Student: The target is a SufE family protein from Bacteroidota.

Target sequence: MKTIENIEQELVEEFSEFEDLFDKFGYLIDLGKNLKPLDVSLKTDNCMIKGCQAHVWLYSELKDGKIIFYADANADYAKGLVAMLIHVLSGHTPDEIIKAPLNFIERIGFKSMLSMKRAGGLESMIKQMKLDAVVYKAKD

Starting binder sequence: NEIEEDLKVLEFLLKELANAIGKGNDKKVLELYKANKPEFHKVFERFVKNDPDDKVLDKFYKLWQYIREAKKKLQ

Predicted starting complex, target first:
Amino acid sequence: MKTIENIEQELVEEFSEFEDLFDKFGYLIDLGKNLKPLDVSLKTDNCMIKGCQAHVWLYSELKDGKIIFYADANADYAKGLVAMLIHVLSGHTPDEIIKAPLNFIERIGFKSMLSMKRAGGLESMIKQMKLDAVVYKAKD
Amino acid sequence: NEIEEDLKVLEFLLKELANAIGKGNDKKVLELYKANKPEFHKVFERFVKNDPDDKVLDKFYKLWQYIREAKKKLQ
């Protein structure tokens, strides 16, 4: 299992090969389109992330001491963003997720691509994923 | 305003690219893209930051896929 840091570094290296924002955009949307389908029964208000303008559903479970995240969104850009976060964070322990600085987001150059609304939504996704991890840790 | 002018430029470029794509002319697509790349990217950055609807985003995504595949075939 790769560490969160190693996965982040791999993403930074992939994005460094892109000349421009158009390539970064295409890669982001592609991540979202390849996201495993979320069971429709989990697209409930309880799974909806607060603070996203798009509807973003996030479900998590603890398996063998590691958190597995599932998500969907009703907008392609939001789906790409949550898919990227799942790629980095899913399959790691609560402590690893809580401690992750997630500096890779700035390193891949997404600031120039995100509206204020999209940036706020991304922050809300991160906060919810870390909150889930805190809850699982407390139940331990 | 800048957003309205950007949309006009973007619509023109997308129309020309779509026409070349419809004719299956991969070389023409890459030539048009390369020739217009700086203006396209400047306009694209501003446009995407204004939260375009998914129909527009899907057109950009399909263009990106086509450009990527065309580059692989011709390079």

All structures are computed, and each outcome reflects a prediction of the interface rather than a measurement.

What does the binder substitution W64F do?

Tutor: W64 lies against target F22, G26, Y27 and D30 and hydrogen-bonds to D23. The design comes out far behind in the prediction, with no reliable pose. Phenylalanine lacks a ring NH, so losing that bond may be responsible.

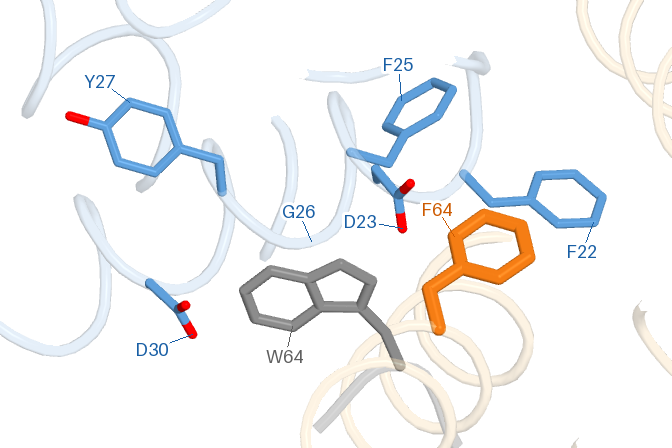
W64F near target F22, D23 and G26, with the old side chain gray, the new one orange and target residues blue. Only one of the repeated predictions is pictured each time, with dashes for its possible hydrogen bonds; the discussion ignores those that don't recur across predictions.

Student: What about F44L, F60L and L63E together?

Tutor: All three original residues touch target F22, and both phenylalanines also reach F25. This falls far behind the baseline, the best design so far. The binder shifts, L44 meets target L21 and F22, and L60 and E63 make no lasting contact. Weakening this hydrophobic cluster probably hurts, though no substitution is isolated.

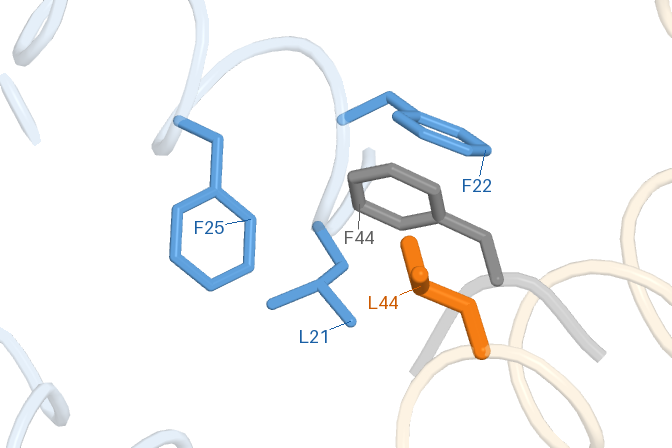
F44L beside target L21, F22 and F25.

Student: And D58K?

Tutor: Binder D58 sits near the like-charged target D76. The prediction comes out level, so the baseline stays. K58 forms a salt bridge with D76 but approaches target K33, perhaps trading one repulsion for another.

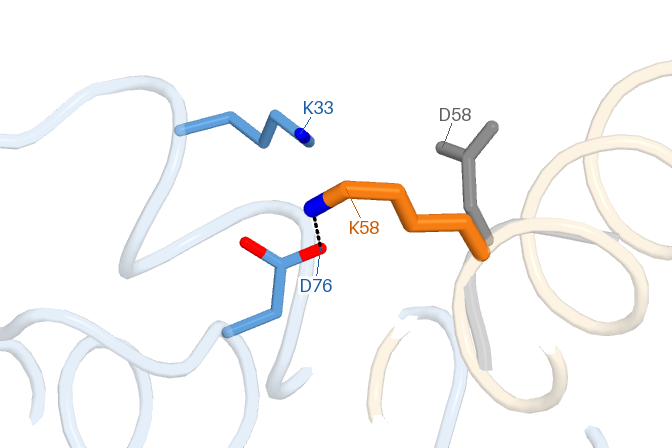
D58K with target K33 and D76.

Student: How does Y61Q fare?

Tutor: Y61, on helix 3, contacts target F25, I29, D30 and K33, hydrogen-bonding to D30. The design comes out behind. In a shifted pose, Q61 touches target F25 and D76 and bonds to the Y77 backbone, which apparently cannot replace the ring's broad coverage.

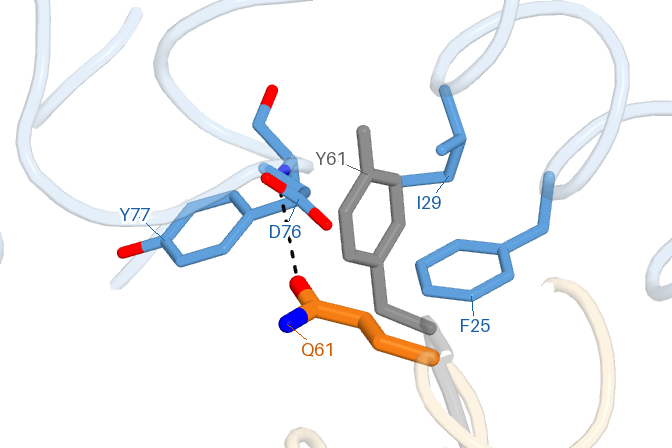
Y61Q near target F25, I29, D76 and Y77, with the old binder overlaid on the new pose.

Student: What happens with W64H?

Tutor: This replaces the tryptophan that spans target F22, G26, Y27 and D30 and bonds to D23. It comes out ahead in the prediction and becomes the baseline. H64 keeps F22, G26 and the D23 bond, while binder P52 and D54 engage target R118. Since phenylalanine fares poorly, a hydrogen-bonding ring seems more important than size.

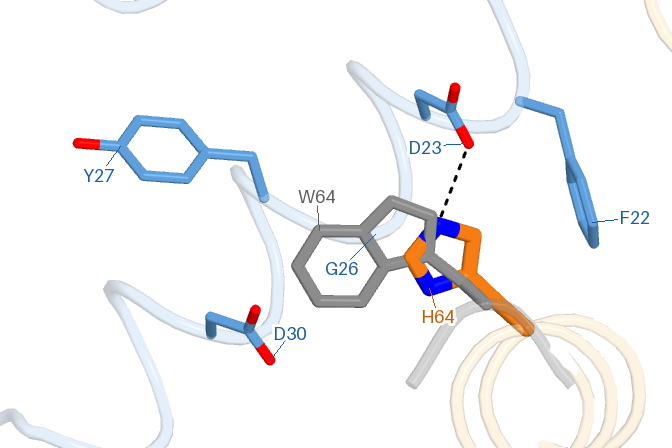
W64H with target F22, D23 and G26.

Student: What of F40L, V48M, D53S and H64W?

Tutor: F40 touches target F22, V48 touches M113, D53 has no stable partner, and H64 holds F22, G26 and D23. The combination comes out ahead, and all four carry forward. L40 retains F22, M48 adds target Y77, S53 grazes R118, and W64 keeps the D23 bond while adding D30. Methionine's reach may help, but the credit cannot be divided.

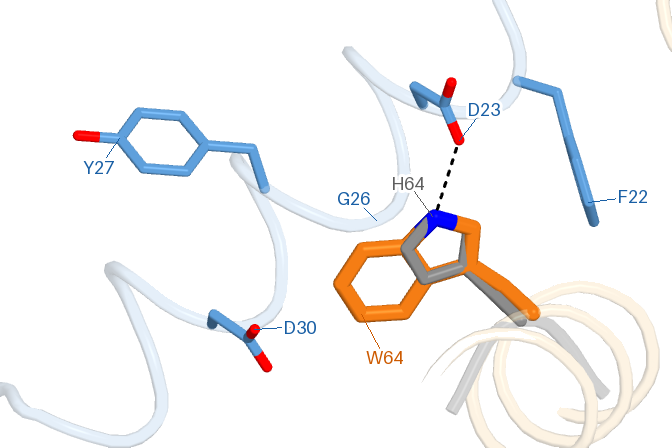
H64W beside target F22, D23, G26 and D30.

Student: Suppose we take K37Y, L40V and D54N.

Tutor: K37 grazes target D20, L40 touches F22, and D54 rests on A75 while pairing with R118. The prediction puts this far behind. Y37 bonds to D20, and V40 and N54 keep their packing partners, but the R118 salt bridge disappears. That lost charge pair is one plausible cause.

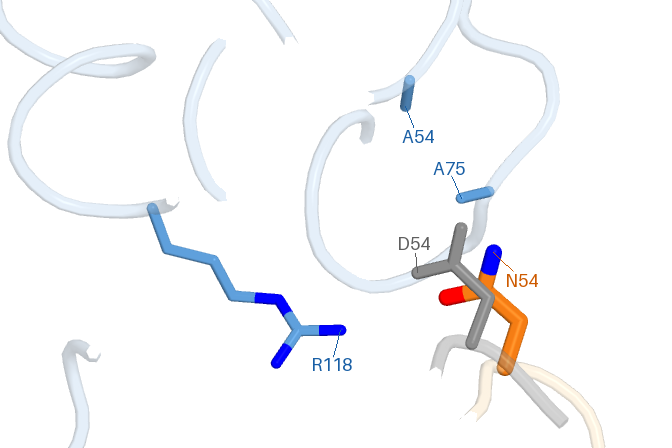
D54N near target A75 and R118.

Student: And F44Y, E45Y and D51E?

Tutor: F44 contacts target L21, F22 and F25, and E45 brushes L21. Loop residue D51 bonds to target Q53 and S115 and pairs with K117. The design lands far behind. Y44 adds a bond to the target's M113 backbone, Y45 rests on L21, and E51 keeps S115 but swaps Q53 and the salt bridge for backbone bonds to M116 and K117. The larger side chains may fit poorly despite their new bonds.

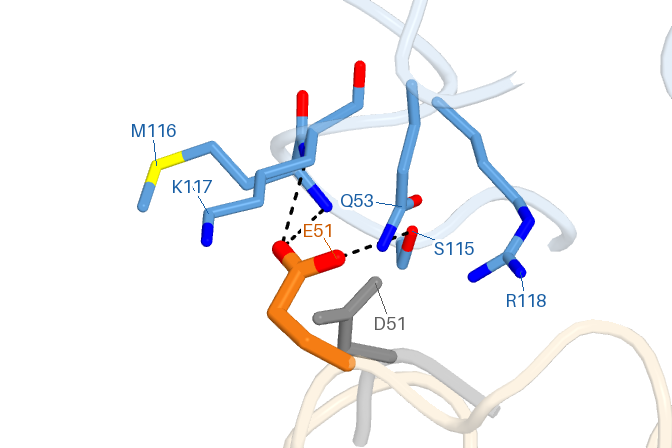
D51E among target Q53, S115, M116 and K117.

Student: Where do D51H, L57F and L63M lead?

Tutor: D51 holds target Q53, S115 and K117, L57 touches F25 and Y77, and L63 touches F22. Together they come out far behind. H51 merely rests on S115, F57 adds target R118, and M63 hardly reaches F22. Binder W64 also loses its D23 bond, so missing polar contacts may explain the drop.

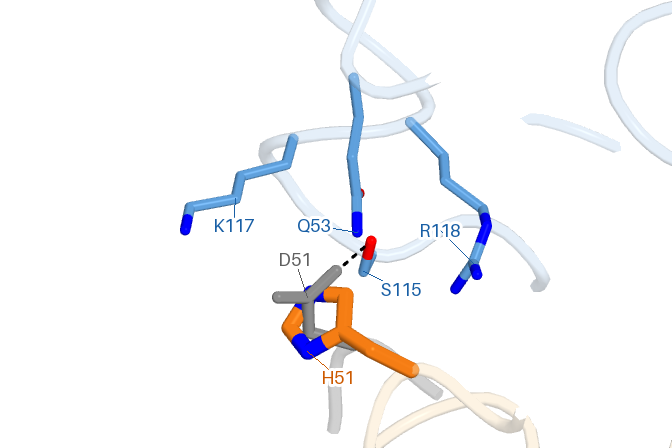
D51H near target Q53, S115 and K117.

Student: What about Y61D alone?

Tutor: Y61 now covers target F25, G26, I29 and K33 and bonds to D30. In the prediction, the change falls far behind. D61 pairs with K33 but sits against the like-charged target D76. A short acid probably cannot substitute for the ring on this partly hydrophobic surface.

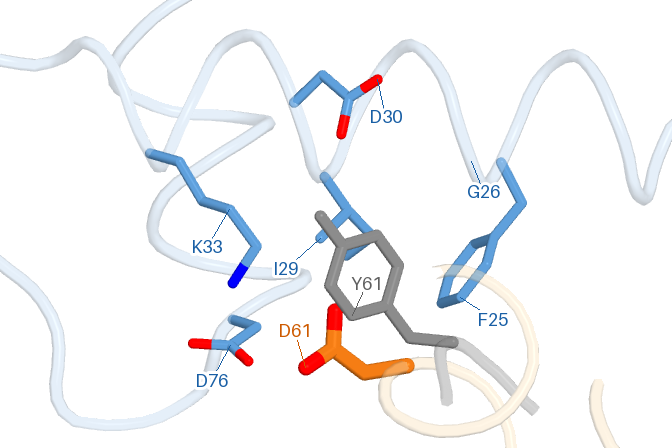
Y61D with target F25, I29, D30, K33 and D76.

Student: How about H41L, D51N and P52A?

Tutor: H41 touches target D20 and F22, D51 holds Q53, S115 and K117, and P52's backbone bonds to R118. This set comes out ahead and is the new baseline. L41 and A52 preserve those contacts, while N51 bonds to S115 and R118 and lies against K117. Leucine may suit F22 better, or the loop may settle more easily; the effects are not separated.

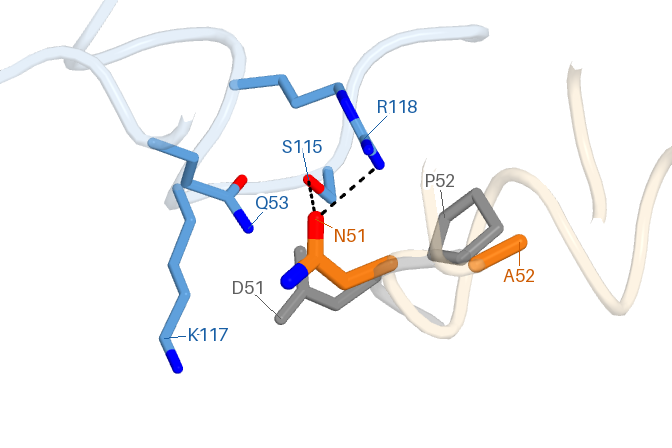
D51N and P52A beside target S115, K117 and R118.

Student: Then L41M, A52G and D58W?

Tutor: L41 contacts target D20 and F22, A52's backbone bonds to R118, and D58 neighbors D76. The result is far behind in the prediction. M41 and G52 keep their contacts and W58 skims D76, but binder D54 loses its R118 salt bridge. Glycine might loosen the loop, though the contacts leave the cause unclear.

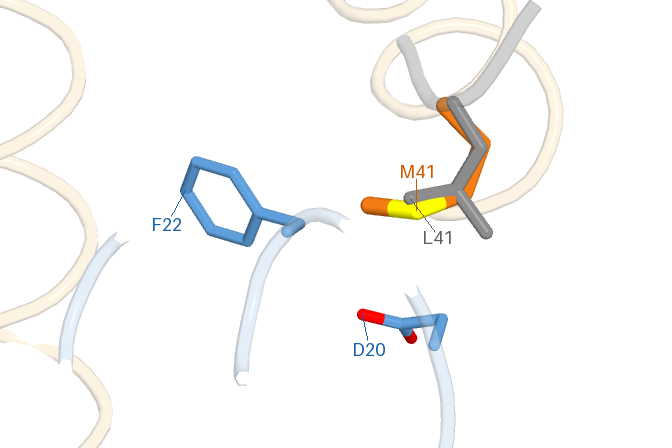
L41M next to target D20 and F22.

Student: What do M48I, Y61F, L63M and W64R give?

Tutor: M48 touches target Y77 and M113, Y61 spans F25 to K33, L63 meets F22, and W64 covers F22, G26 and D30 while bonding to D23. This design comes out far behind. I48 trades Y77 for F25, F61 keeps only F25 and I29, and M63 loses contact. R64 pairs with D30, but the hydrogen bonds from positions 61 and 64 to D30 and D23 are gone, which likely contributes.

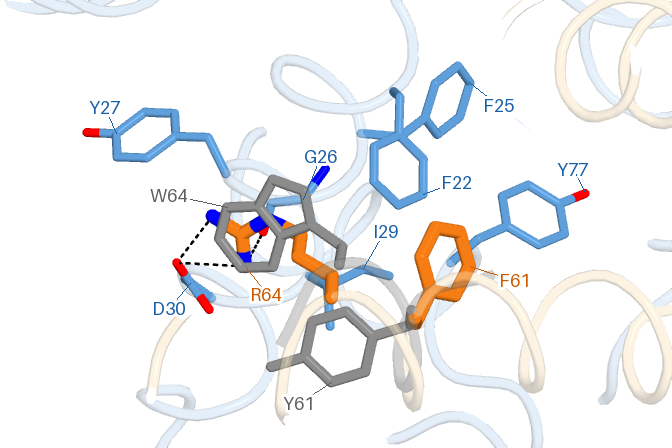
W64R and Y61F with target F22, F25, G26, I29 and D30.

Student: And F60I, Y61L and L63H?

Tutor: F60 and L63 both meet target F22, F60 also meets F25, and Y61 supplies packing and the D30 bond. The prediction leaves them far behind. I60 and H63 lose steady contact, and L61 retains only F25 and I29. Thinner coverage of the target's aromatic patch is the likely problem.

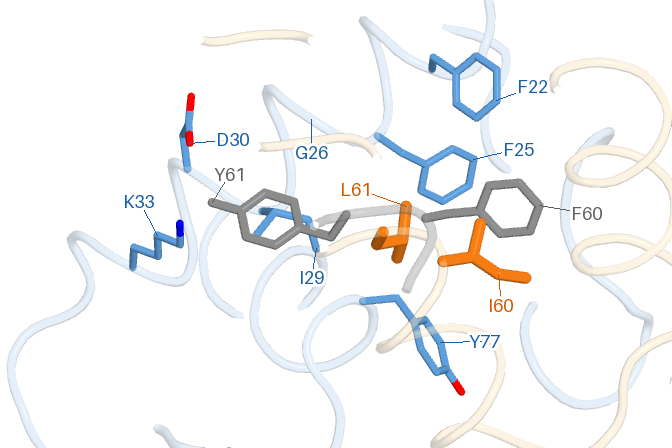
Y61L and F60I near target F22, F25, I29 and D30.

Student: What about K23S, N51D, F60L and R68Q?

Tutor: Binder K23 has no regular partner. N51 bonds to target S115 and R118, F60 touches F22 and F25, and R68 pairs with D30. The design comes out level, leaving the baseline unchanged. S23 stays uninvolved, D51 bonds to target Q53 and S115 and pairs with R118, L60 keeps both aromatic partners, and Q68 grazes target D23. Preserving the main contacts probably makes these substitutions tolerable.

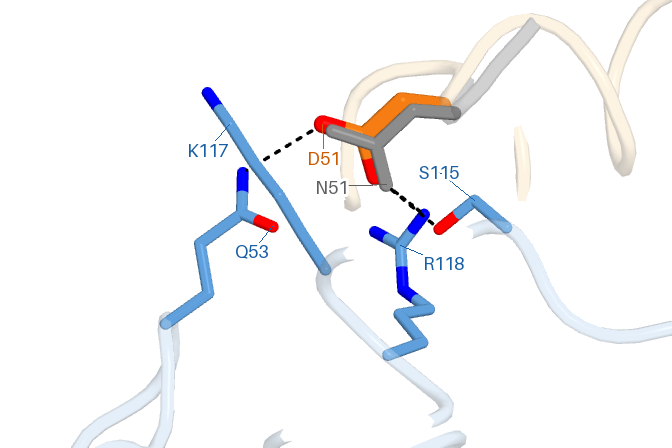
N51D among target Q53, S115, K117 and R118.

Student: How do M48R, Y61F and L63I compare?

Tutor: M48 rests on target Y77 and M113, Y61 spans F25 to K33 and bonds to D30, and L63 touches F22. They come out far behind. R48 keeps M113 and bonds to the target's S112 backbone but leaves Y77, I63 keeps F22, and F61 touches only I29. Losing the tyrosine hydroxyl may matter, although Y61F never appears alone.

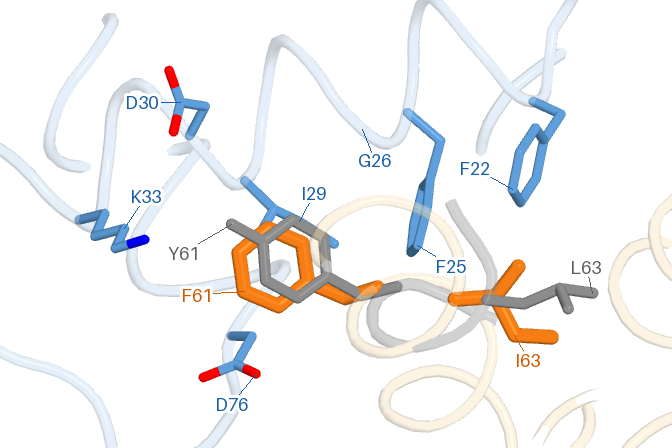
Y61F and L63I with target F22, F25, I29 and D30.

Student: And F44W?

Tutor: F44, on helix 2, sits against target L21, F22 and F25. Tryptophan comes out far behind in the prediction. W44 loses L21, and binder M48 loses Y77 and M113, suggesting that the larger ring disturbs neighboring packing.

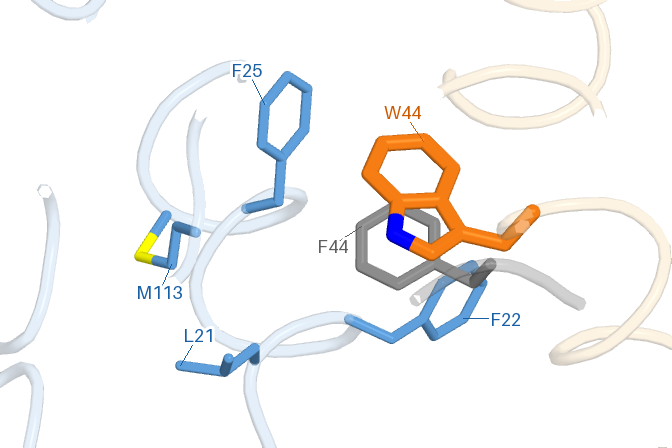
F44W beside target L21, F22, F25 and M113.

Student: Which design is best overall?

Tutor: The one carrying F40L, H41L, V48M, D51N, P52A and D53S. It comes out far ahead of the start, with a confidently predicted interface.

Its sequence: NEIEEDLKVLEFLLKELANAIGKGNDKKVLELYKANKPELLKVFERFMKNNASDKVLDKFYKLWQYIREAKKKLQ

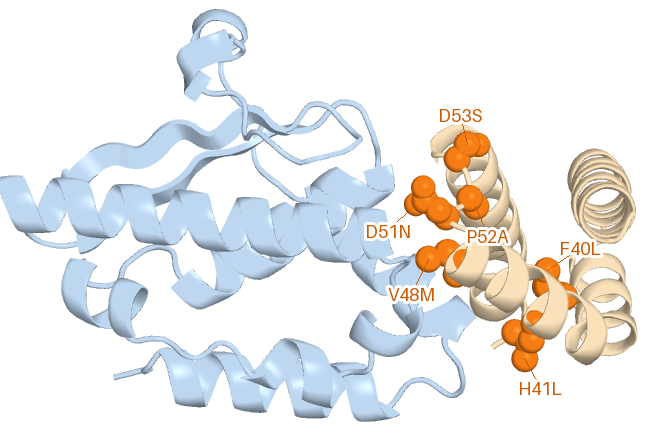
The final complex, with the target pale blue, the binder pale orange and side chains that differ from the start as orange spheres.

Student: So what does this target want?

Tutor: The predictions favor hydrophobic side chains around target F22 and F25, supplied by binder L40, L41, F44, L57, F60 and L63, with M48 reaching target Y77 and M113. Position 44 does best as phenylalanine, while 60 can accept leucine.

They also favor rings that hydrogen-bond: tyrosine at 61 for target D30, and tryptophan or histidine at 64 for target D23. Near target S115 and R118, they favor asparagine or aspartate at binder 51 and aspartate at 54.

Avoid enlarging F44, replacing Y61, putting phenylalanine at 64, or stripping several hydrophobic contacts at once. A new salt bridge alone, as at 58 or 61, brings no predicted gain.